# Refining a minibinder against glycerol-3-phosphate dehydrogenase

The target is NAD(P)H-dependent glycerol-3-phosphate dehydrogenase from Actinomycetes.

Target sequence: MPARRYRRRVQRLAGGACKNIIALACGMAVGIGLGENTAAAIITRGLAEIIRLGTALGANGATLAGLAGVGDLVATCTSPRSRNRSFGERLGRGETLQSAGKACHVVEGVTSCESVLALASSYDVEMPLTDAVHRVCHKGLSVDEAITLLLGRRTKPE

Starting binder sequence: SLEDELEEIAKEKLEKVLKKYASKKQEKEVIEFYKKAAEKIKNGESKEDVVEEFLKKVFDLMIKTGAPTDEKLYQVVKLVIEFFKIFKKVFLN

The predicted pose of the binder on its target:
């Protein structure tokens, strides 16, 4: 495939689907009462997943993360007006998926998990943050369990 | 002017943050990116677009090329978040 086509696919992942998933995860952390360092860790893990996927697709991982509009990602993940962040926050406060879903449309972060995981699976790429969000939204994993799994993965392999 | 004062306040805050995350060479490059961003804002460019472009340049500079370690990525994400807060407080309100 041409390098330009790979860049466009990764840009869509970073600027859309992955952004929404990360924002939802940040909301969950806020909802259970965690602070800015946890939000930074969640954004970091999300970017690391995007970079791994982009590298498997044949793109420059650091350039792809930079092209993702990291400023827009940070703005979305810290905005109380983001629908994905607000939905995650309600789940983190203990609302059921059904109750939170009644309050708003199904958010893009919920529907994006499956397509992102399918793409990653086809390239044998693990996406732990995306998987955790998917399991909360679709498989009954609690927000507390999801955040515990993600925080335990903060140990850096370097 | 008020704009000039706000520009200098933001510069001072950015410099304090950079001491935690960047080499002296990187600090100089980031401050040059900032000066260009401030000029664009003075010239009437969208503040939100200018801030996004600035943060992208900072991210690209700090990561450079290749796949960063998780720790490096985390430090750069923290830097970008602190910078966004400074810009939001001073320019984007």
């Amino acid at each position: 495939m041409p390098a330009r086509r790979y860049r466009r696919r990764v840009q869509r992942l970073a600027g859309g689907a992955c952004k929404n998933i990360i924002a939802l995860a940040c909301g969950m952390a806020v909802g259970i009462g965690l602070g800015e360092n946890t939000a930074a860790a969640i954004i970091t893990r999300g970017l690391a997943e995007i970079i791994r996927l982009g590298t498997a697709l044949g793109a420059n991982g650091a350039t792809l993360a930079g092209l993702a509009g990291v400023g827009d990602l940070v703005a979305t993940c810290t905005s109380p007006r983001s629908r994905n962040r607000s939905f995650g926050e309600r789940l983190g406060r203990g609302e059921t998926l059904q109750s939170a879903g009644k309050a708003c449309h199904v958010v893009e972060g919920v529907t994006s998990c499956e397509s992102v995981l399918a793409l990653a699976s086809s390239y044998d790429v693990e996406m732990p943050l995306t998987d955790a969000v998917h399991r909360v939204c679709h498989k009954g994993l609690s927000v507390d369990e999801a955040i515990t799994l993600l925080l335990g993965r903060r140990t850096k392999p370097e | 002017s008020l704009e000039d004062e706000l520009e200098e306040i933001a510069k001072e805050k950015l410099e304090k943050v950079l001491k935690k995350y960047a080499s002296k060479k990187q600090e100089k490059e980031v401050i040059e990116f900032y000066k260009k961003a401030a000029e664009k804002i003075k010239n009437g460019e969208s503040k939100e677009d200018v801030v996004e472009e600035f943060l992208k340049k900072v991210f690209d500079l700090m990561i450079k090329t290749g796949a960063p370690t998780d720790e490096k990525l985390y430090q750069v994400v923290k830097l970008v978040i602190e910078f966004f807060k400074i810009f939001k407080k001073v320019f984007l309100n």

All structures and outcomes are computed rather than measured, with each effect judged by comparing the scores of predicted interfaces.

(1) The candidate E52Q+F84Y is superior to the starting sequence by the score. In binder helix 3, Glu52 only grazes target Gly69 and Asp72, whereas Gln52 hydrogen-bonds to the backbone of target Gly71 and Asp72. In helix 4, Tyr84 keeps the phenylalanine's contacts with target Val74 and Ala75. Replacing a negative charge with a hydrogen-bond donor beside an aspartate may help, although neither swap is tested alone. This candidate becomes the parent sequence.

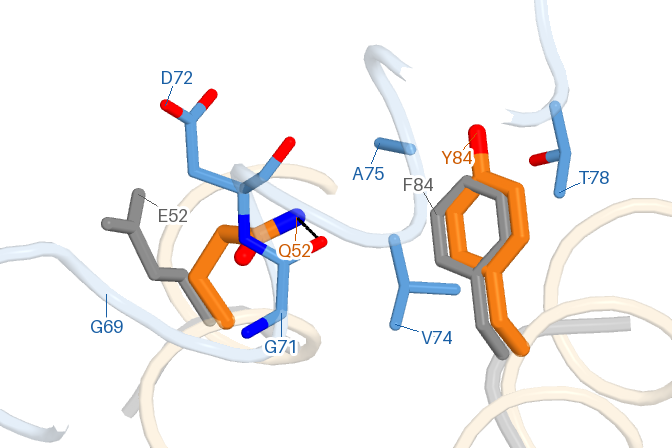
E52Q+F84Y, with old side chains in gray, new ones in orange, and target residues including Gly71, Asp72, Val74 and Ala75 in blue. Each close-up shows one of several predicted models, with close polar atoms joined by dashes; the text follows the consensus of the predictions, so the two can differ.

(2) L55E+P68E+L73I scores as far inferior to the parent sequence and is discarded. In the parent, Leu55 of helix 3 rests on target Gly71, loop residue Pro68 on target Ile51, and Leu73 of helix 4 on target Thr44, Leu47 and Ala48. The candidate cannot be placed reliably, so its contacts are unknown. Putting two charges at largely nonpolar contacts is a plausible cause.

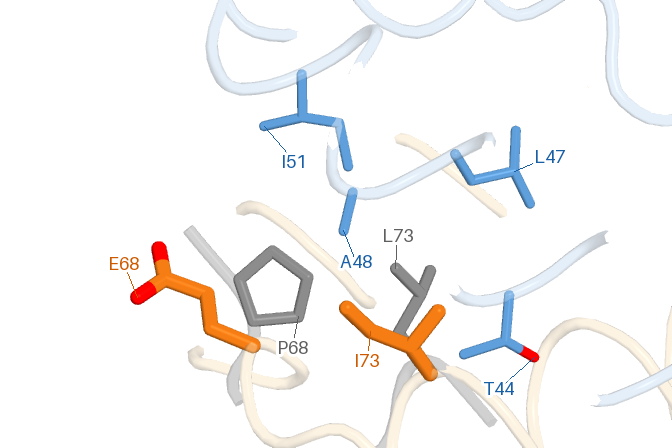
P68E and L73I with target Thr44, Leu47, Ala48 and Ile51.

(3) With V77M+Y84N, both in helix 4, the score is far inferior, and the parent sequence stands. Binder Val77 originally fits against target Ala40 and Ile43, while Tyr84 covers target Val74 and Ala75. No dependable complex emerges after the swaps. Methionine may crowd the first site, and the small, polar asparagine may cover the second poorly.

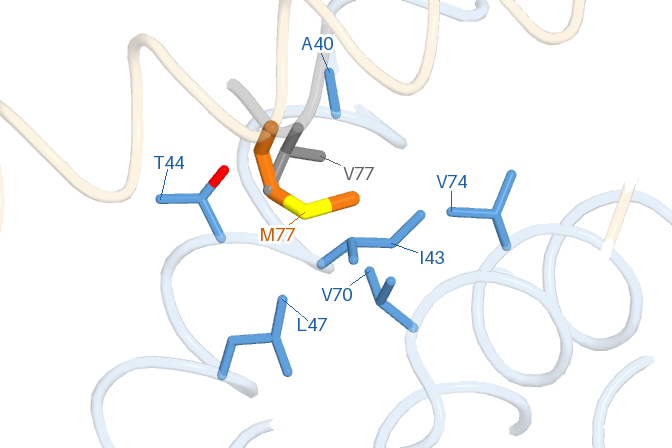
V77M among target residues including Ala40, Ile43 and Val74.

(4) P68A+D70E leaves the score essentially level and is not adopted. Ala68 gives up the loop's contact with target Ile51. In helix 4, Asp70 brushes target Thr44 and Ala48, and Glu70 meets Thr44 and Arg45 just as lightly. The proline's contact therefore seems dispensable.

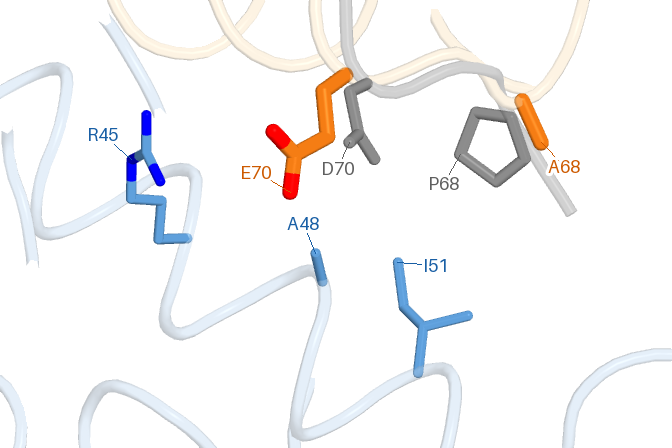
P68A+D70E with target Arg45, Ala48 and Ile51.

(5) The swaps K56D+D60Q+D70E give a candidate that is superior by the score. In helix 3, Lys56 lies against target Gly66, whereas Asp56 hydrogen-bonds to the backbone of target Val70 and Gly71, a suitable role for a short carboxylate. Binder Gln60 bonds to the backbone of target Ala62, where Asp60 had no lasting partner, and Glu70 now forms a salt bridge with target Arg45. Together these gains appear to outweigh the loss of binder Gln52's bond to the target Asp72 backbone. All three swaps are carried forward.

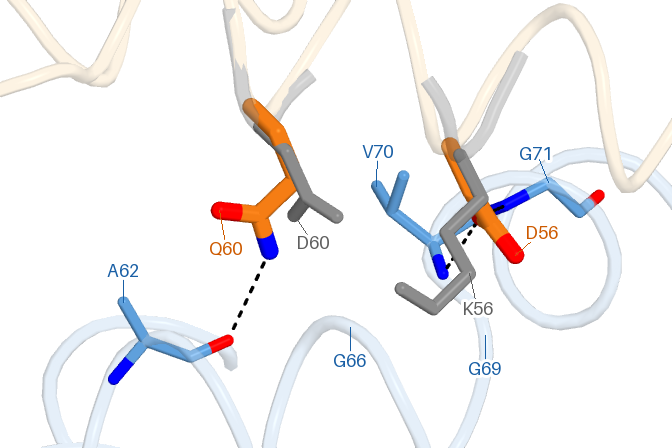
K56D and D60Q near target Ala62, Gly66, Val70 and Gly71.

(6) By the score, Q52E+Y74V+V77Y is far inferior, and it is dropped. The parent sets Gln52 against target Gly71 and Asp72, Tyr74 of helix 4 across target Ala40, Ala41 and Thr44, and Val77 against target Ala40 and Ile43. The new arrangement is too uncertain to read. A ring may be too bulky at position 77, and valine too small at 74.

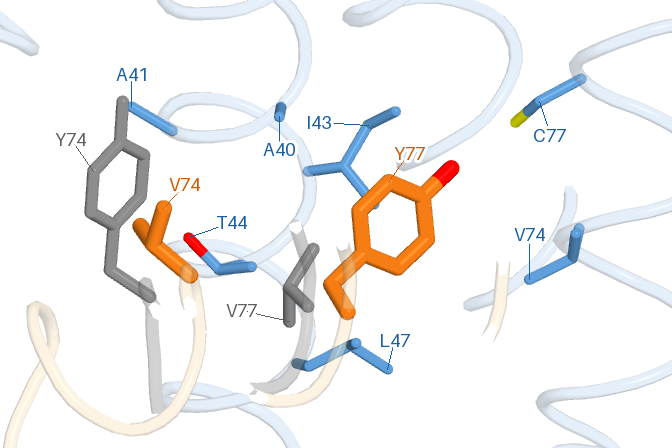
Y74V and V77Y with target Ala40, Ala41, Ile43 and Thr44.

(7) Q52E+Q60D scores about the same as the parent sequence, which is retained. Binder Glu52 still lies against target Gly71 and Asp72, now bringing like charges close together. Binder Asp60 loses the hydrogen bond to target Ala62 and merely skims Gly66. Neither glutamine appears essential in this background.

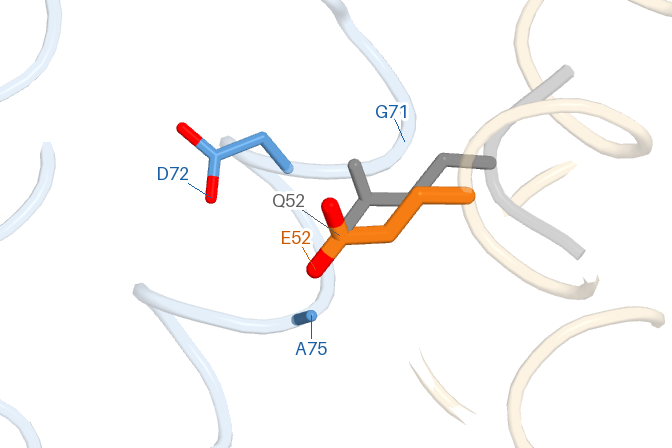
Q52E beside target Gly71, Asp72 and Ala75.

(8) For L55F+L73P+V77A, the score is far inferior, so no swap is kept. The parent's Leu55 meets target Gly71, while its Leu73 and Val77 cover the helical surface from target Ala40 to Ala48. The candidate has no trustworthy placement. Proline may distort helix 4 and alanine may leave a gap, but the three effects cannot be separated.

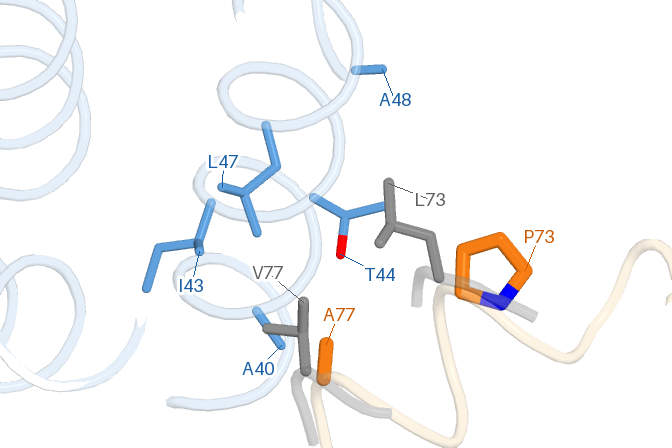
L73P and V77A, overlaid on the parent's pose, with target Ala40, Ile43, Thr44, Leu47 and Ala48.

(9) The pair Q52E+Y74T is inferior by the score and is set aside. Binder Glu52 again keeps the glutamine's packing while placing its charge near target Asp72. Binder Thr74 scarcely reaches target Thr44, where tyrosine covered Ala40, Ala41 and Thr44. Because candidate 7 tolerates Q52E, the lost ring is the likelier cause.

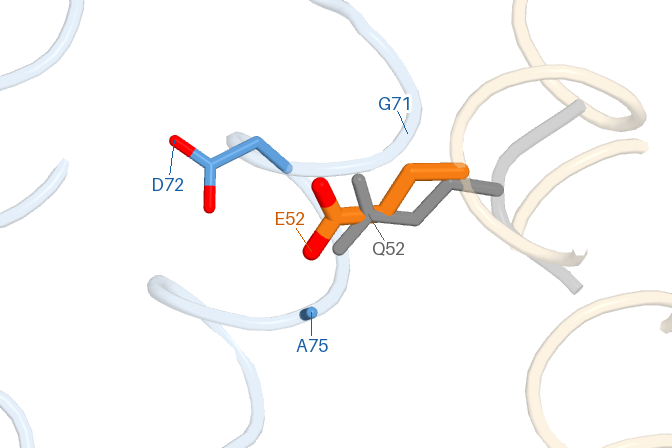
Q52E with target Gly71, Asp72 and Ala75.

(10) L55F+E70Q+Y84M makes little difference to the score, leaving the parent sequence in place. Binder Phe55 rests on target Gly71 as leucine did, and Met84 meets target Gly71 and Ala75 instead of Val74 and Ala75. Binder Gln70 gives up the salt bridge with target Arg45. Elsewhere, binder Lys78 gains a hydrogen bond to target Asn37, while Asp56 loses its bond to target Gly71. Positions 55 and 84 seem to accept other large hydrophobic groups, though gains and losses may cancel.

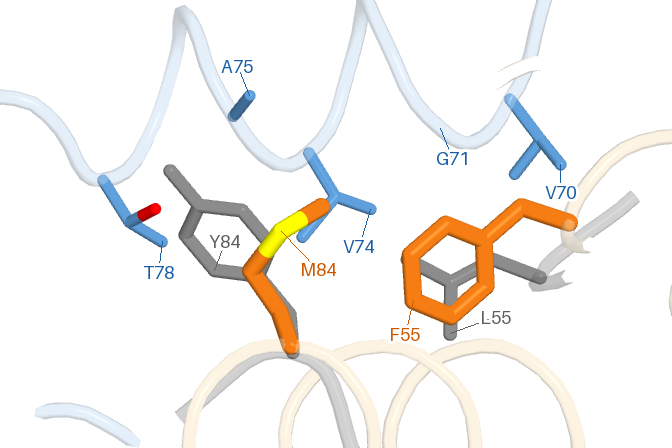
L55F and Y84M near target Gly71, Val74 and Ala75.

(11) Y74L+I81T proves inferior by the score and is not kept. Binder Leu74 holds on to target Ala40 and Thr44 but loses Ala41. Further along helix 4, Ile81 spans target Ala40 and Val74, whereas Thr81 only grazes Val74. Both swaps reduce coverage of a mostly nonpolar surface, and either could explain the decline.

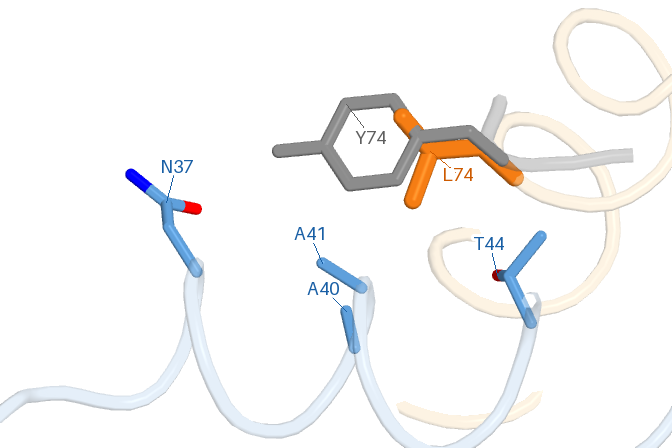
Y74L with target Asn37, Ala40, Ala41 and Thr44.

(12) Combining Q52K+A67E+V80L yields a superior score. Binder Lys52 keeps the contacts with target Gly71 and Asp72, and its positive charge adds a salt bridge to the aspartate. In the binder's loop, Glu67 hydrogen-bonds to target Thr55, where alanine made no stable contact. In helix 4, the longer Leu80 settles against target Val74, which valine hardly reached. Binder Leu55 also gains contact with that residue, while Ile81 loses it. Any of the swaps may contribute, and all enter the parent sequence.

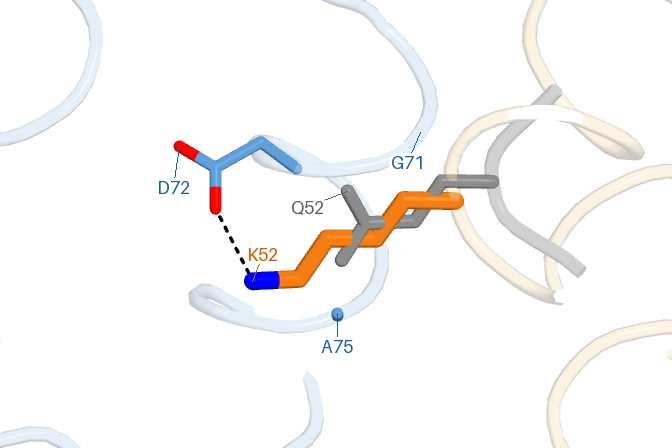
Q52K beside target Gly71, Asp72 and Ala75.

(13) E70R+L73D is inferior by the score, so the parent sequence remains. Binder Arg70 loses the salt bridge with target Arg45 and finds no other partner. Binder Asp73 only brushes target Thr44, where leucine covered Thr44, Leu47, Ala48 and Ile51. Nearby packing also shifts: binder Tyr74 leaves target Thr44, Phe59 gains target Leu47, and Leu80 moves from target Val74 to Val70. A short, charged group probably suits the hydrophobic patch poorly, though the charge reversal at 70 may add to the cost.

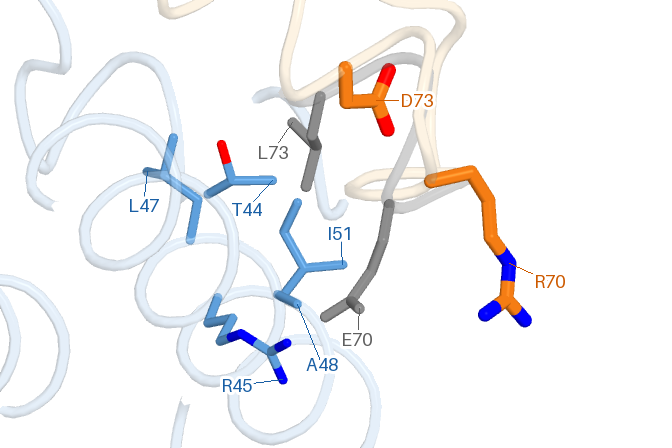
E70R+L73D with target Thr44, Arg45, Leu47, Ala48 and Ile51.

(14) The score for Q60L+E67L+K78F is on a par with that of the parent sequence, which is kept. Neither Gln60 nor Leu60 has a persistent target contact at this stage. Binder Leu67 loses the hydrogen bond to target Thr55, while Phe78 in helix 4 lies against target Ala40, which lysine only skimmed. Binder Ile81 also gains target Ile43, so added packing may offset the lost bond.

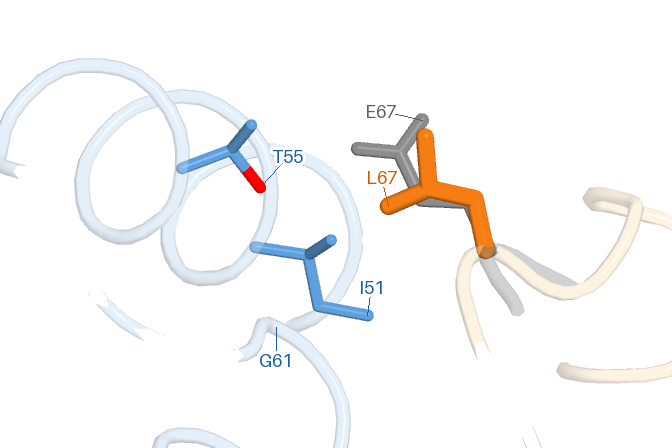
E67L near target Ile51, Thr55 and Gly61.

(15) F59Y+K88E comes out superior by the score, and both swaps are adopted. In helix 3, Tyr59 rests on target Val70 as phenylalanine did. In helix 4, Lys88 has no steady partner, whereas Glu88 lies against target Pro80 and forms a salt bridge with Arg81. Binder Tyr84 gains target Ser79 and Lys85 gains target Thr78, while binder Pro68 and Ile81 lose target Ile51 and Thr78, respectively. Matching the charge of this target loop is the more evident explanation, although K88E is not tested alone.

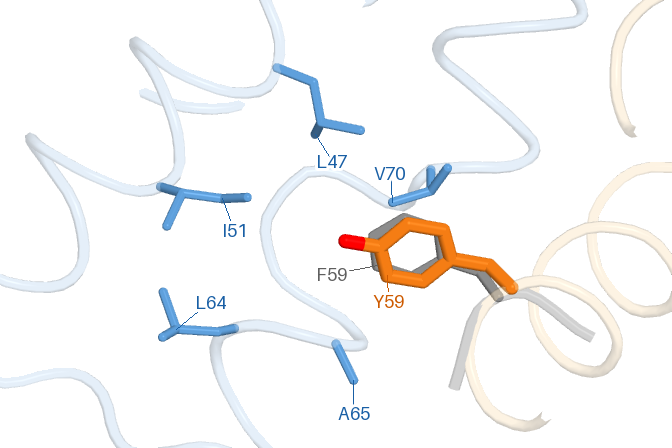
F59Y among target Leu47, Ile51, Leu64, Ala65 and Val70.

Candidate 15 is the best design overall, far superior to the start by the score and with a confidently predicted interface. It carries E52K+K56D+F59Y+D60Q+A67E+D70E+V80L+F84Y+K88E.

Final binder sequence: SLEDELEEIAKEKLEKVLKKYASKKQEKEVIEFYKKAAEKIKNGESKEDVVKEFLDKVYQLMIKTGEPTEEKLYQVVKLLIEFYKIFEKVFLN

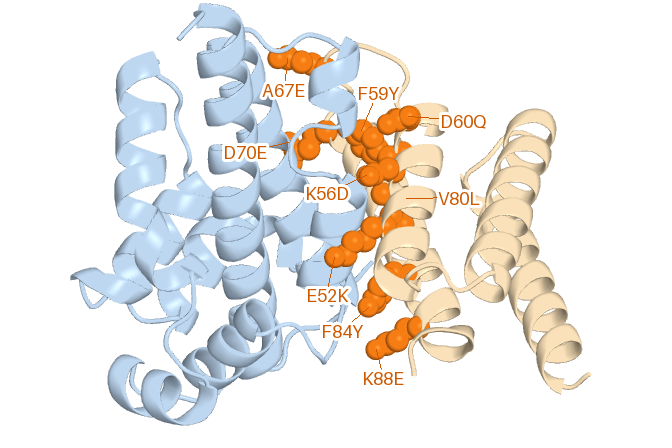
The final complex, with the target in pale blue, the binder in pale orange, and side chains that differ from the start as orange spheres.

The predictions favor a hydrophobic face on binder helix 4. Leu73, Tyr74, Val77 and Ile81 cover the target from Ala40 to Leu47, while Leu80 and Tyr84 extend the face over target Val74 and Ala75. On helix 3, a large hydrophobic group at 55 and an aromatic ring at 59 meet target Gly71 and Val70.

Around this core, the favored designs supply matching polar groups: Asp56 for the target backbone at Val70 and Gly71, Lys52 for target Asp72, the unvaried Lys85 for target Glu36, and Glu88 for target Arg81. Binder positions 60, 67, 68 and 70 appear more forgiving.

The predictions disfavor candidates with an acidic residue at 55 or 73, proline at 73, smaller side chains at 74 or 81, or asparagine at 84. Every candidate that replaces Val77, with a larger residue or a smaller one, is far inferior by the score. Since the swaps always come in groups, these preferences for single positions remain inferences.